# Designing a minibinder for a GCN5-related N-acetyltransferase

The target is a bacterial GCN5-related N-acetyltransferase, from an enzyme family that transfers acetyl groups from acetyl-CoA. The site spans a strand near its N-terminus and a neighbouring helix, a surface rich in lysine and arginine.

Target sequence: MKEEIKVRKACKKDIDKMLCLLKELFRMEGVDFDRKTQYNGLLFLMEKENRAAAFVAELDKEIIGMCTIQTLISTAKASYTAYIEDLCVDSDYRNKGVGGRLLEYCEKWCINNNINNIHLLADGRNKKALNFYKKNGWKTTDYTALTKALTNSFSEKVEVF

Starting minibinder, 63 residues: MSKKEILKEAKEVLERILKDVAENPDQDMIYDDNVFYAKDKDGKSYLEVNGEKYLAEDVLKIQ

Predicted starting complex, target first:
Amino acid sequence: MKEEIKVRKACKKDIDKMLCLLKELFRMEGVDFDRKTQYNGLLFLMEKENRAAAFVAELDKEIIGMCTIQTLISTAKASYTAYIEDLCVDSDYRNKGVGGRLLEYCEKWCINNNINNIHLLADGRNKKALNFYKKNGWKTTDYTALTKALTNSFSEKVEVF
Amino acid sequence: MSKKEILKEAKEVLERILKDVAENPDQDMIYDDNVFYAKDKDGKSYLEVNGEKYLAEDVLKIQ
């Protein structure tokens, strides 16, 4: 039987299968997975219409891949730029072009929304992923991603003169 | 493969896509079997095959 991979916008009925993909992605990245939190995150993202979207890859009516996309305003370009996150493919379907189709769909989504710049962050230690992105026309930048956790903490008041 | 033959195959894919869209009206873009389908901001439906854009209504008329 010829396999036919379809990519489309995710619907709410897809969320349970998307959570299975995210759980494995988070496990590989060493990130905590909480079903309720991730479910609400996907639902929230999907309600943003033209500012964010979730996409699924489907084979024989089974969800085998996903990604999400969000936009930010770029002052340098006076336009929106897009960021892809949560790109993952079921391990049984890797090396079959699913990730490439998801990326191509994201690019078309951007063009259809008048967005000409698209970005993602990739783990620099994952040589397979980096080679995949390079093969699909992605270029590295000189910027380093930095993160800081913000917490509500109290410290003793320092006396000021 | 000739352009006419390519578009006849694309017509078959488009008919499948439109059935999906009818069942899930929030879908405004679908990529299936190398055919990219989308509605533009004016509500016109188009597809892209081998880098070329076509109006969906014109593709449906192909014999």
């Amino acid at each position: 039987m010829k396999e036919e991979i379809k990519v489309r916008k995710a619907c709410k009925k897809d969320i349970d299968k998307m959570l299975c993909l995210l759980k494995e992605l988070f496990r590989m990245e060493g990130v905590d997975f909480d079903r309720k939190t991730q479910y609400n995150g996907l639902l929230f993202l999907m309600e943003k219409e033209n500012r964010a979207a979730a996409f699924v890859a489907e084979l024989d009516k089974e969800i085998i891949g996903m990604c999400t996309i969000q936009t930010l305003i770029s002052t340098a370009k006076a336009s929106y730029t897009a960021y892809i996150e949560d790109l993952c493919v079921d391990s049984d379907y890797r090396n079959k072009g699913v990730g490439g189709r998801l990326l191509e769909y994201c690019e078309k989504w951007c063009i259809n929304n008048n967005i000409n710049n698209i970005h993602l962050l990739a783990d620099g230690r994952n040589k397979k992923a980096l080679n995949f992105y390079k093969k699909n026309g992605w270029k590295t930048t000189d910027y380093t991603a930095l993160t800081k956790a913000l917490t509500n903490s109290f410290s003793e008041k320092v006396e000021v003169f | 493969m000739s352009k006419k033959e390519i578009l006849k195959e694309a017509k078959e894919v488009l008919e499948r896509i439109l059935k999906d869209v009818a069942e899930n009206p929030d879908q405004d873009m679908i990529y299936d079997d190398n055919v990219f389908y989308a509605k533009d901001k004016d509500g016109k439906s188009y597809l892209e095959v081998n880098g070329e854009k076509y109006l969906a209504e014109d593709v449906l008329k192909i014999q």

Every structure and outcome here is a computed view of the interface, not a laboratory measurement. Each variant is compared with the parent sequence, the best design so far. Substitutions are always in the binder.

## The binder's sheet and its flanking charges

Q: Binder Asp20 and Asp28 form salt bridges with target Lys6 and Lys9. Binder Tyr31 pairs backbones with target Val7 and lies against Arg101, Glu104 and Tyr105, hydrogen bonding to Glu104. How do Asp20→Arg, Asp28→Ala and Tyr31→Lys affect predicted affinity?

A: Predicted affinity falls sharply, and no reliable binding pose emerges. Removing acids and adding bases probably suits this positive surface poorly, though no single substitution can be blamed.

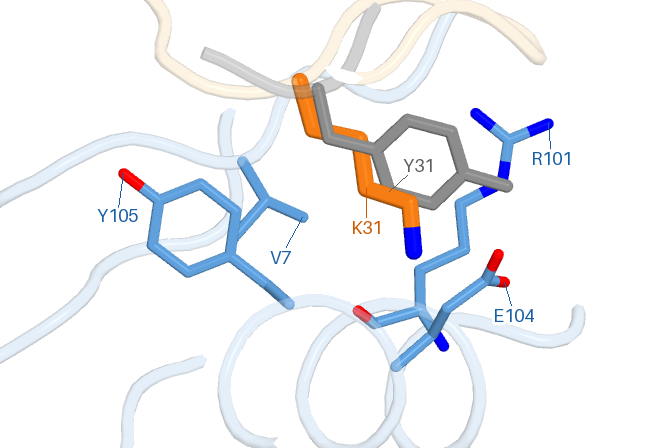
Tyr31→Lys overlaid on the parent pose, with the old side chain gray, the new one orange, and target Val7, Arg101, Glu104 and Tyr105 blue. Here and below, any dashes link polar atoms that lie close in one sampled model; the discussion ignores those that don't recur across predictions.

Q: Binder Ile30 rests on target Lys6, binder Asp40 has no steady contact, and binder Glu48 forms a salt bridge with target Lys108. How would Ile30→Leu, Asp40→Arg and Glu48→Gln change engagement?

A: Modelled engagement weakens, and the binder's placement becomes uncertain. The more positive charge or the altered shape at position 30 could be responsible.

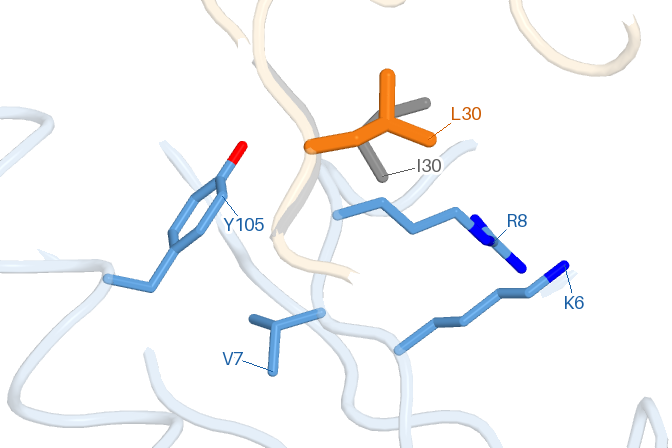
Ile30→Leu with target Lys6, Val7, Arg8 and Tyr105.

Q: Binder Met29 nestles among target Tyr105, Lys108, Trp109 and Asn112, with a backbone hydrogen bond to Tyr105. Binder Glu48 pairs with target Lys108. Would Met29→Ile with Glu48→Gly be a step backward?

A: Yes, predicted binding worsens greatly, with no dependable pose. Branched isoleucine may fit poorly where flexible methionine lies, while glycine gives up the salt bridge and may loosen its strand.

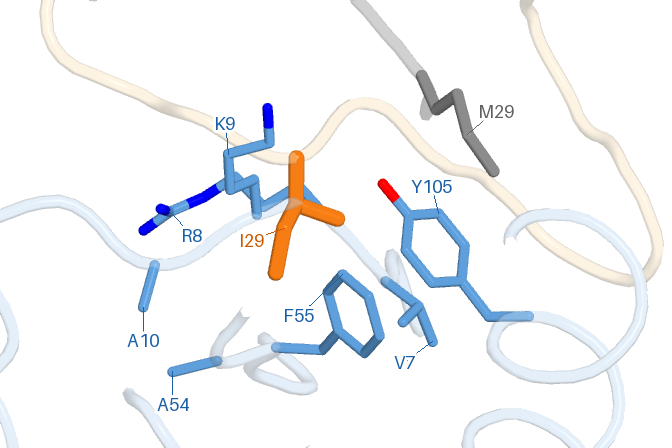
Met29→Ile overlaid on the parent pose, with target residues including Val7, Arg8, Lys9 and Tyr105.

Q: Binder Phe36, on the second strand, leans on target Tyr105 and Lys108. Is Phe36→Val likely to make the binder stickier?

A: No, it is predicted to be far less sticky and cannot be placed with confidence. Valine favors strands, so the likelier problem is that it is too short to reach the target helix.

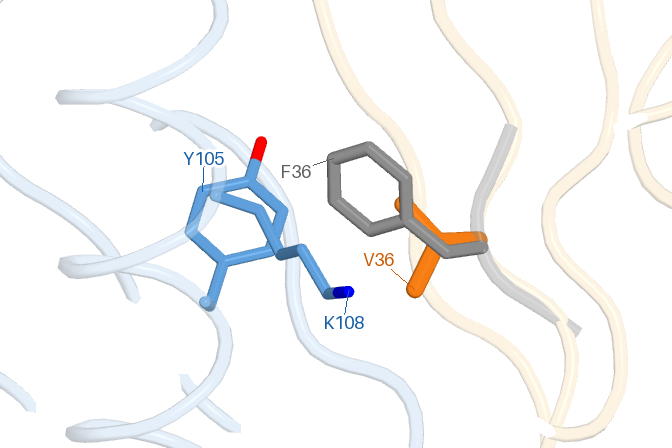
Phe36→Val overlaid on the parent pose, with target Tyr105 and Lys108.

Q: Binder Asp28 pairs with target Lys9, binder Asp33 sits against the like-charged target Glu4, and binder Lys39 has no steady partner. What happens to binding with Asp28→Met, Asp33→Gln and Lys39→Glu?

A: Binding is predicted to deteriorate, and the pose is unresolved. Losing the salt bridge may outweigh any relief of repulsion.

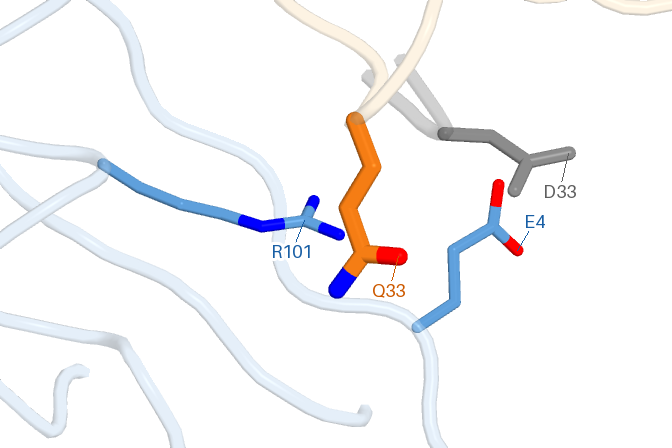
Asp33→Gln overlaid on the parent pose, with target Glu4 and Arg101.

Q: Binder Met29 and Phe36 both cover target Tyr105 and Lys108, and binder Ile30 touches target Lys6. What is the effect of Met29→Phe, Ile30→Ala and Phe36→Met on computed affinity?

A: Computed affinity drops steeply, leaving no trustworthy pose. Reshaping these hydrophobic side chains together probably spoils the fit. The starting design remains the parent sequence.

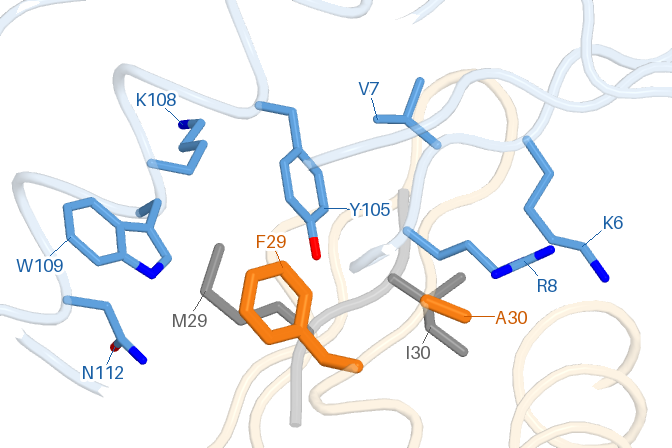
Met29→Phe and Ile30→Ala overlaid on the parent pose, with target residues including Lys6, Tyr105, Lys108 and Trp109.

## Along the target's strand and helix

Q: Binder Asp32, on the first strand, lies against target Lys6. How would Asp32→Tyr change engagement?

A: It strengthens modelled engagement and is carried forward. The tyrosine spreads over target Glu4, Ile5 and Lys6, although binder Met29 loses touch with target Asn112. The ring probably buries more surface, and removing an acid near target Glu4 may also help.

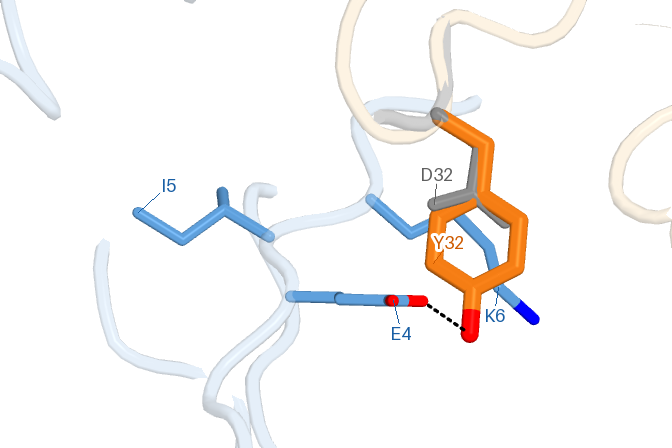
Asp32→Tyr with target Glu4, Ile5 and Lys6.

Q: Binder Asp26, in a loop, only grazes target Lys9. Would Asp26→Glu be a step backward?

A: No, the prediction is more like standing still, and the parent sequence keeps Asp26. Glutamate just brushes target Cys11, so the same charge on a longer arm seems to matter little here.

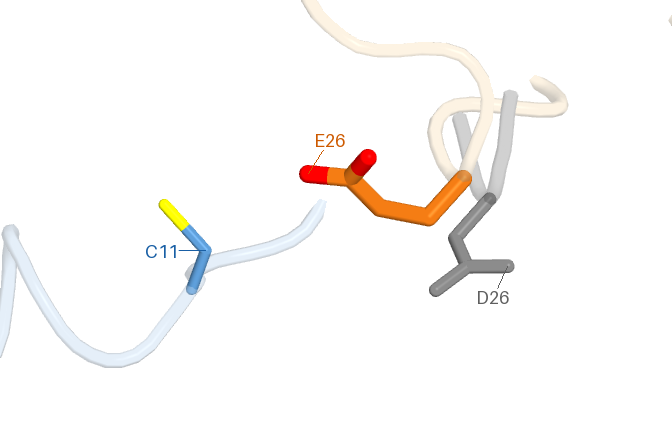
Asp26→Glu with target Cys11.

Q: Binder Phe36 contacts target Tyr105 and Lys108. Is Phe36→Trp likely to make the binder stickier?

A: Yes, it is predicted to be stickier, and Trp36 joins the parent sequence. It keeps those contacts and reaches target Glu104. Binder Tyr31 gives up target Glu104 and Tyr105 and hydrogen bonds to Arg101 instead. A larger ring probably covers the helix better, which fits the poor result with valine.

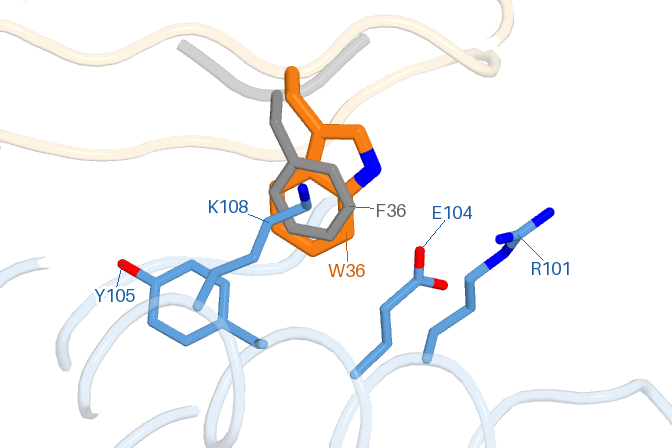
Phe36→Trp with target Arg101, Glu104, Tyr105 and Lys108.

Q: Binder Tyr31 now touches and hydrogen bonds to target Val7 and Arg101, while binder Glu48 pairs with target Lys108. What happens to binding with Tyr31→His and Glu48→Arg?

A: Predicted binding deteriorates badly. Histidine keeps the backbone pairing and touches target Arg101 and Tyr105, but lacks the hydrogen bond to Arg101. The new arginine finds no steady partner. Reversing the charge opposite a lysine is plausibly costly, though the smaller ring may contribute.

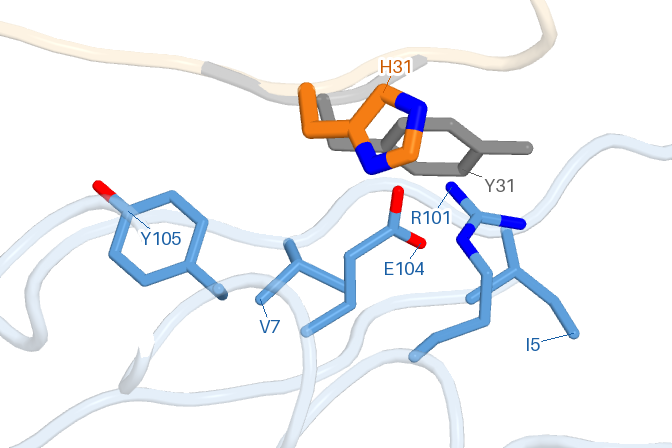
Tyr31→His with target Ile5, Val7, Arg101, Glu104 and Tyr105.

Q: Binder Ile30 rests on target Lys6. How does Ile30→Leu alone affect predicted affinity?

A: Predicted affinity decreases. Leucine only skims target Val7, Arg8 and Tyr105. Target Glu4 loses contact with binder Tyr32, though it gains a salt bridge to binder Arg16. Isoleucine's branching next to the backbone may better support the strand and its fit against the lysine.

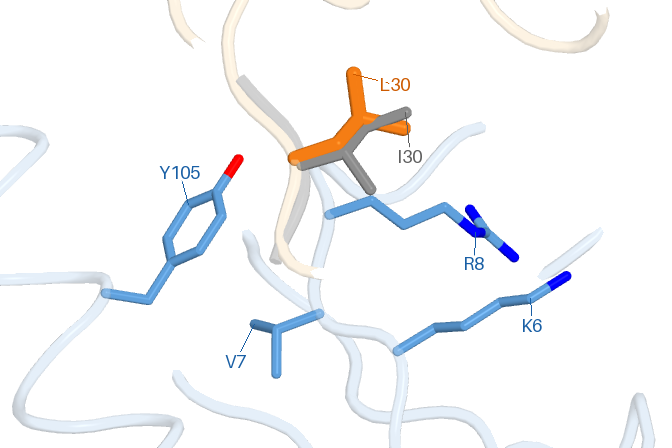
Ile30→Leu with target Lys6, Val7, Arg8 and Tyr105.

## The binder's first strand and adjoining loops

Q: In the current parent sequence, Arg16 in the helix and Asn24 in a loop make no steady target contact, while Asp33 sits against target Glu4. How would Arg16→Gln, Asn24→Ile and Asp33→Ile change engagement?

A: Modelled engagement weakens greatly, and no convincing pose remains. The contacts do not explain this, although isoleucines might distort the loops.

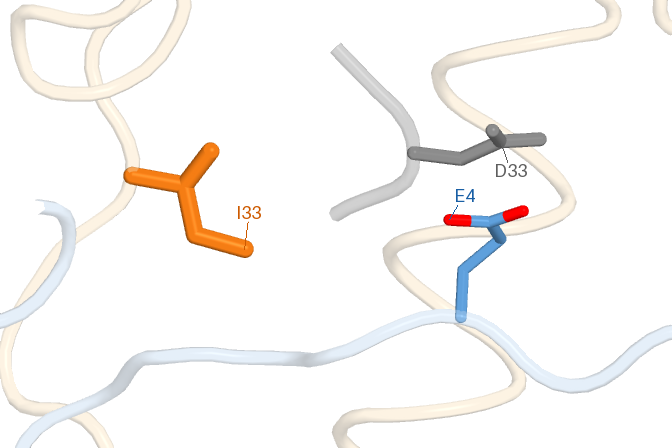
Asp33→Ile overlaid on the parent pose, with target Glu4.

Q: Binder Gln27 lies along target Arg8 and Lys9, hydrogen bonding to the latter's backbone. Binder Met29 contacts target Tyr105, Lys108 and Trp109, and binder Tyr32 covers target Glu4 and Lys6. Would Gln27→Glu, Met29→Tyr and Tyr32→His be a step backward?

A: Yes, predicted binding is much worse, and the arrangement of the complex is uncertain. Tyrosine may crowd methionine's space, glutamate lacks glutamine's side-chain hydrogen bond donor, and histidine offers less surface. These possibilities cannot be separated here.

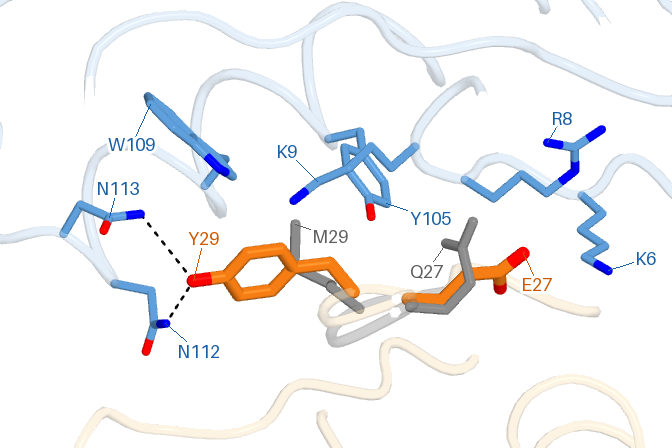
Met29→Tyr and Gln27→Glu with target residues including Arg8, Lys9, Tyr105 and Trp109.

Q: Binder Asp28 and Glu48 pair with target Lys9 and Lys108, and binder Tyr31 holds target Val7 and Arg101. Are Asp28→Asn, Tyr31→Glu and Glu48→Asp likely to make the binder stickier?

A: No, it is predicted to be far less sticky. Positions 28 and 48 lose their salt bridges, and binder Ile30 leaves target Lys6. The backbone pairing survives, and new bridges join binder Glu31 and Asp33 to target Arg101, and binder Arg16 to target Glu4. These apparently cannot replace the original bridges and aromatic packing.

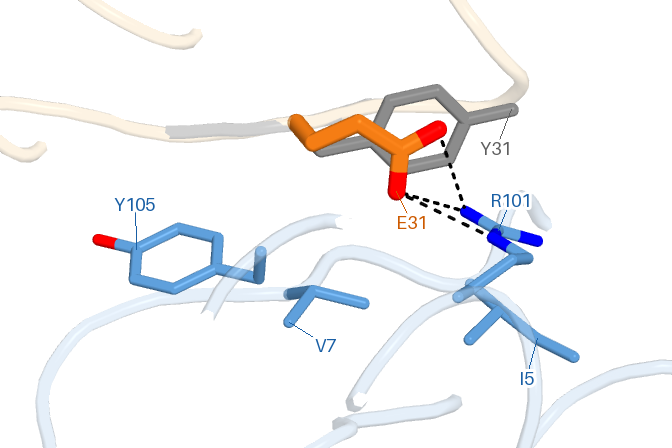
Tyr31→Glu with target Ile5, Val7, Arg101 and Tyr105.

Q: Binder Tyr32 covers target Glu4 and Lys6. What happens to binding with Tyr32→Ser?

A: Binding is expected to deteriorate. Serine hydrogen bonds to target Glu4 but loses the packing, suggesting that tyrosine's value lies in its broad ring and goes beyond replacing an acid.

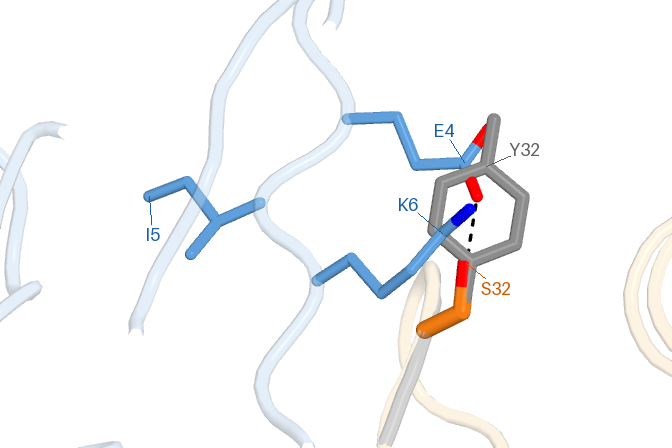
Tyr32→Ser with target Glu4, Ile5 and Lys6.

Q: Binder Asp33 sits close to the like charge of target Glu4, and its loop neighbour Asn34 grazes target Arg101. What do Asp33→Ala and Asn34→Gly do to computed affinity?

A: Computed affinity increases, and both are kept. Alanine still touches target Glu4, while glycine has no steady contact. Relieved repulsion, an easier turn, or both may explain the gain. Glutamine and isoleucine also remove the charge at position 33, yet lose in other combinations, so size or the accompanying substitutions probably matter.

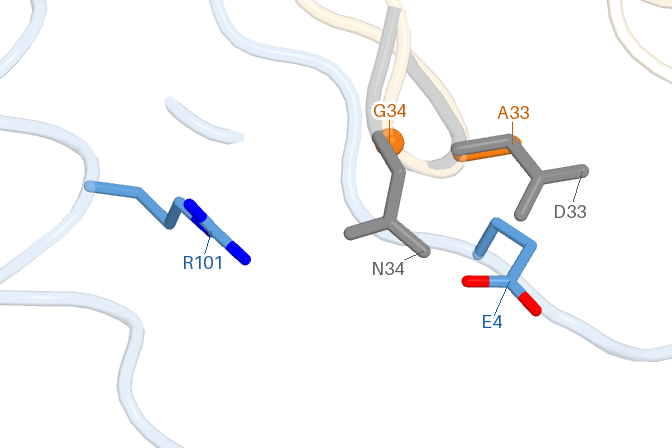
Asp33→Ala and Asn34→Gly with target Glu4 and Arg101.

## The rim near target Asn112

Q: Binder Ala38 and Lys39, on the second strand, and Leu47, on the third, make no steady target contact. How would Ala38→Ile, Lys39→Arg and Leu47→Val change engagement?

A: They strengthen modelled engagement, and all enter the parent sequence. Isoleucine just brushes target Asn112, the others still lack steady partners, and binder Gln27 loses its packing against target Lys9. The contacts do not explain the gain, though strand-favoring isoleucine and valine may steady the sheet.

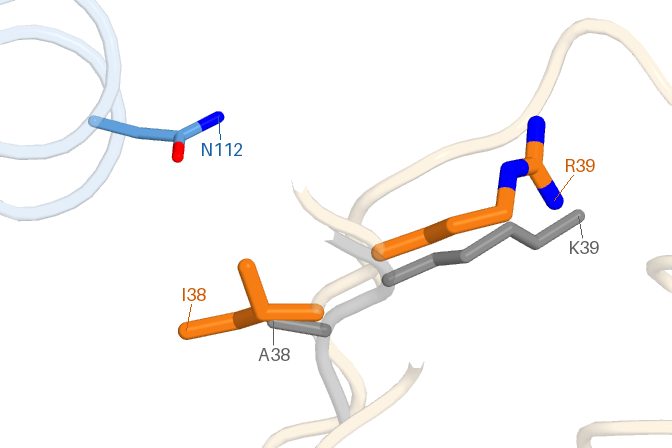
Ala38→Ile and Lys39→Arg with target Asn112.

Q: Binder Glu23, in the helix, has no steady contact. Target Lys9 is grazed by binder Asp26 and paired with binder Asp28. Would Glu23→Lys, Asp26→Ser and Asp28→Asn be a step backward?

A: Yes, predicted binding worsens. The new lysine finds no partner, serine still grazes target Lys9, and asparagine trades the salt bridge for a faint touch on target Asn112. That residue also gains packing from binder Met29 and a backbone hydrogen bond from binder Arg39. The lost bridge and more positive charge probably outweigh these additions.

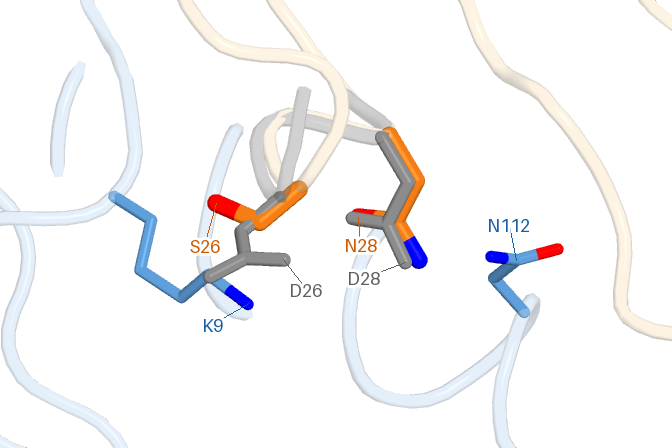
Asp28→Asn and Asp26→Ser with target Lys9 and Asn112.

Q: Binder Asp28 and Glu48 pair with target Lys9 and Lys108, and binder Ile38 brushes target Asn112. Are Asp28→Glu, Ile38→Lys and Glu48→Met likely to make the binder stickier?

A: No, it is predicted to be much less sticky. The new lysine lies against target Asn112 and hydrogen bonds to it, but glutamate has no steady contact and methionine only skims target Lys108. Losing the salt bridges is the likely cost, and at position 28 charge alone seems insufficient to keep one.

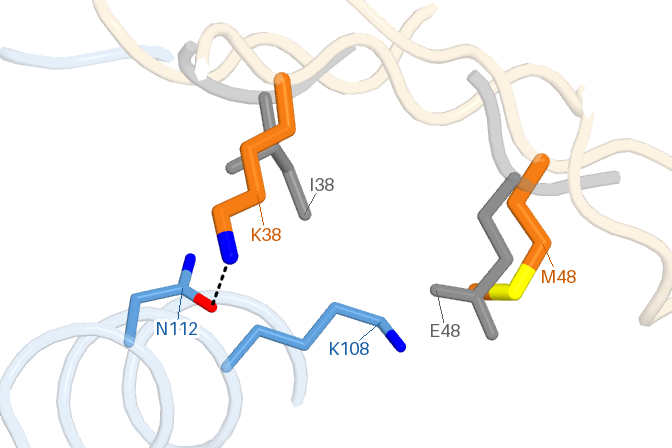
Ile38→Lys and Glu48→Met with target Lys108 and Asn112.

## The whole interface

The best design carries Asp32→Tyr, Asp33→Ala, Asn34→Gly, Phe36→Trp, Ala38→Ile, Lys39→Arg and Leu47→Val. Its predicted binding is far better than the starting design's, and its interface is modelled with confidence.

Final sequence: MSKKEILKEAKEVLERILKDVAENPDQDMIYYAGVWYIRDKDGKSYVEVNGEKYLAEDVLKIQ

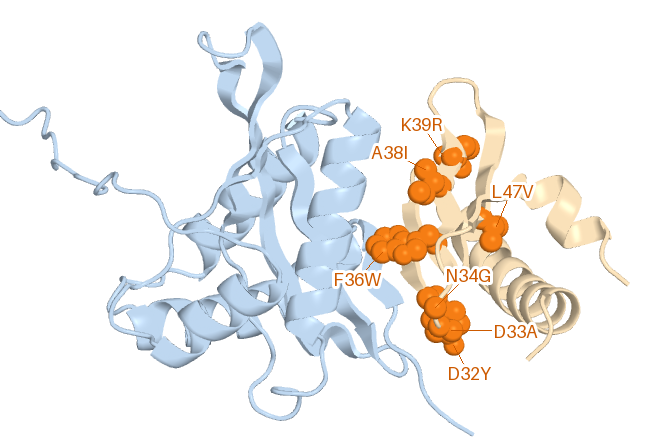
The final complex, with the target pale blue, the binder pale orange, and side chains that differ from the start as orange spheres.

The predictions favor a binder strand that pairs with target Val7 through the backbone of binder Tyr31, whose side chain meets target Arg101. Single substitutions give the clearest preferences: isoleucine over leucine at binder position 30, a broad ring at 32 over target Glu4 and Lys6, and tryptophan at 36 against target Glu104, Tyr105 and Lys108.

Combined substitutions give less certain guidance. They favor keeping binder Met29 against target Tyr105, Lys108 and Trp109, binder Gln27 at the backbone of target Lys9, and binder Asp28, Glu48 and Asp20 opposite target Lys9, Lys108 and Lys6, respectively. Small neutral residues at binder positions 33 and 34 and branched ones at 38 and 47 also accompany gains.

The predictions disfavor shrinking the aromatic side chains, and variants that neutralize, reverse or resize the bridging acids all fare worse, even when new hydrogen bonds or salt bridges appear elsewhere.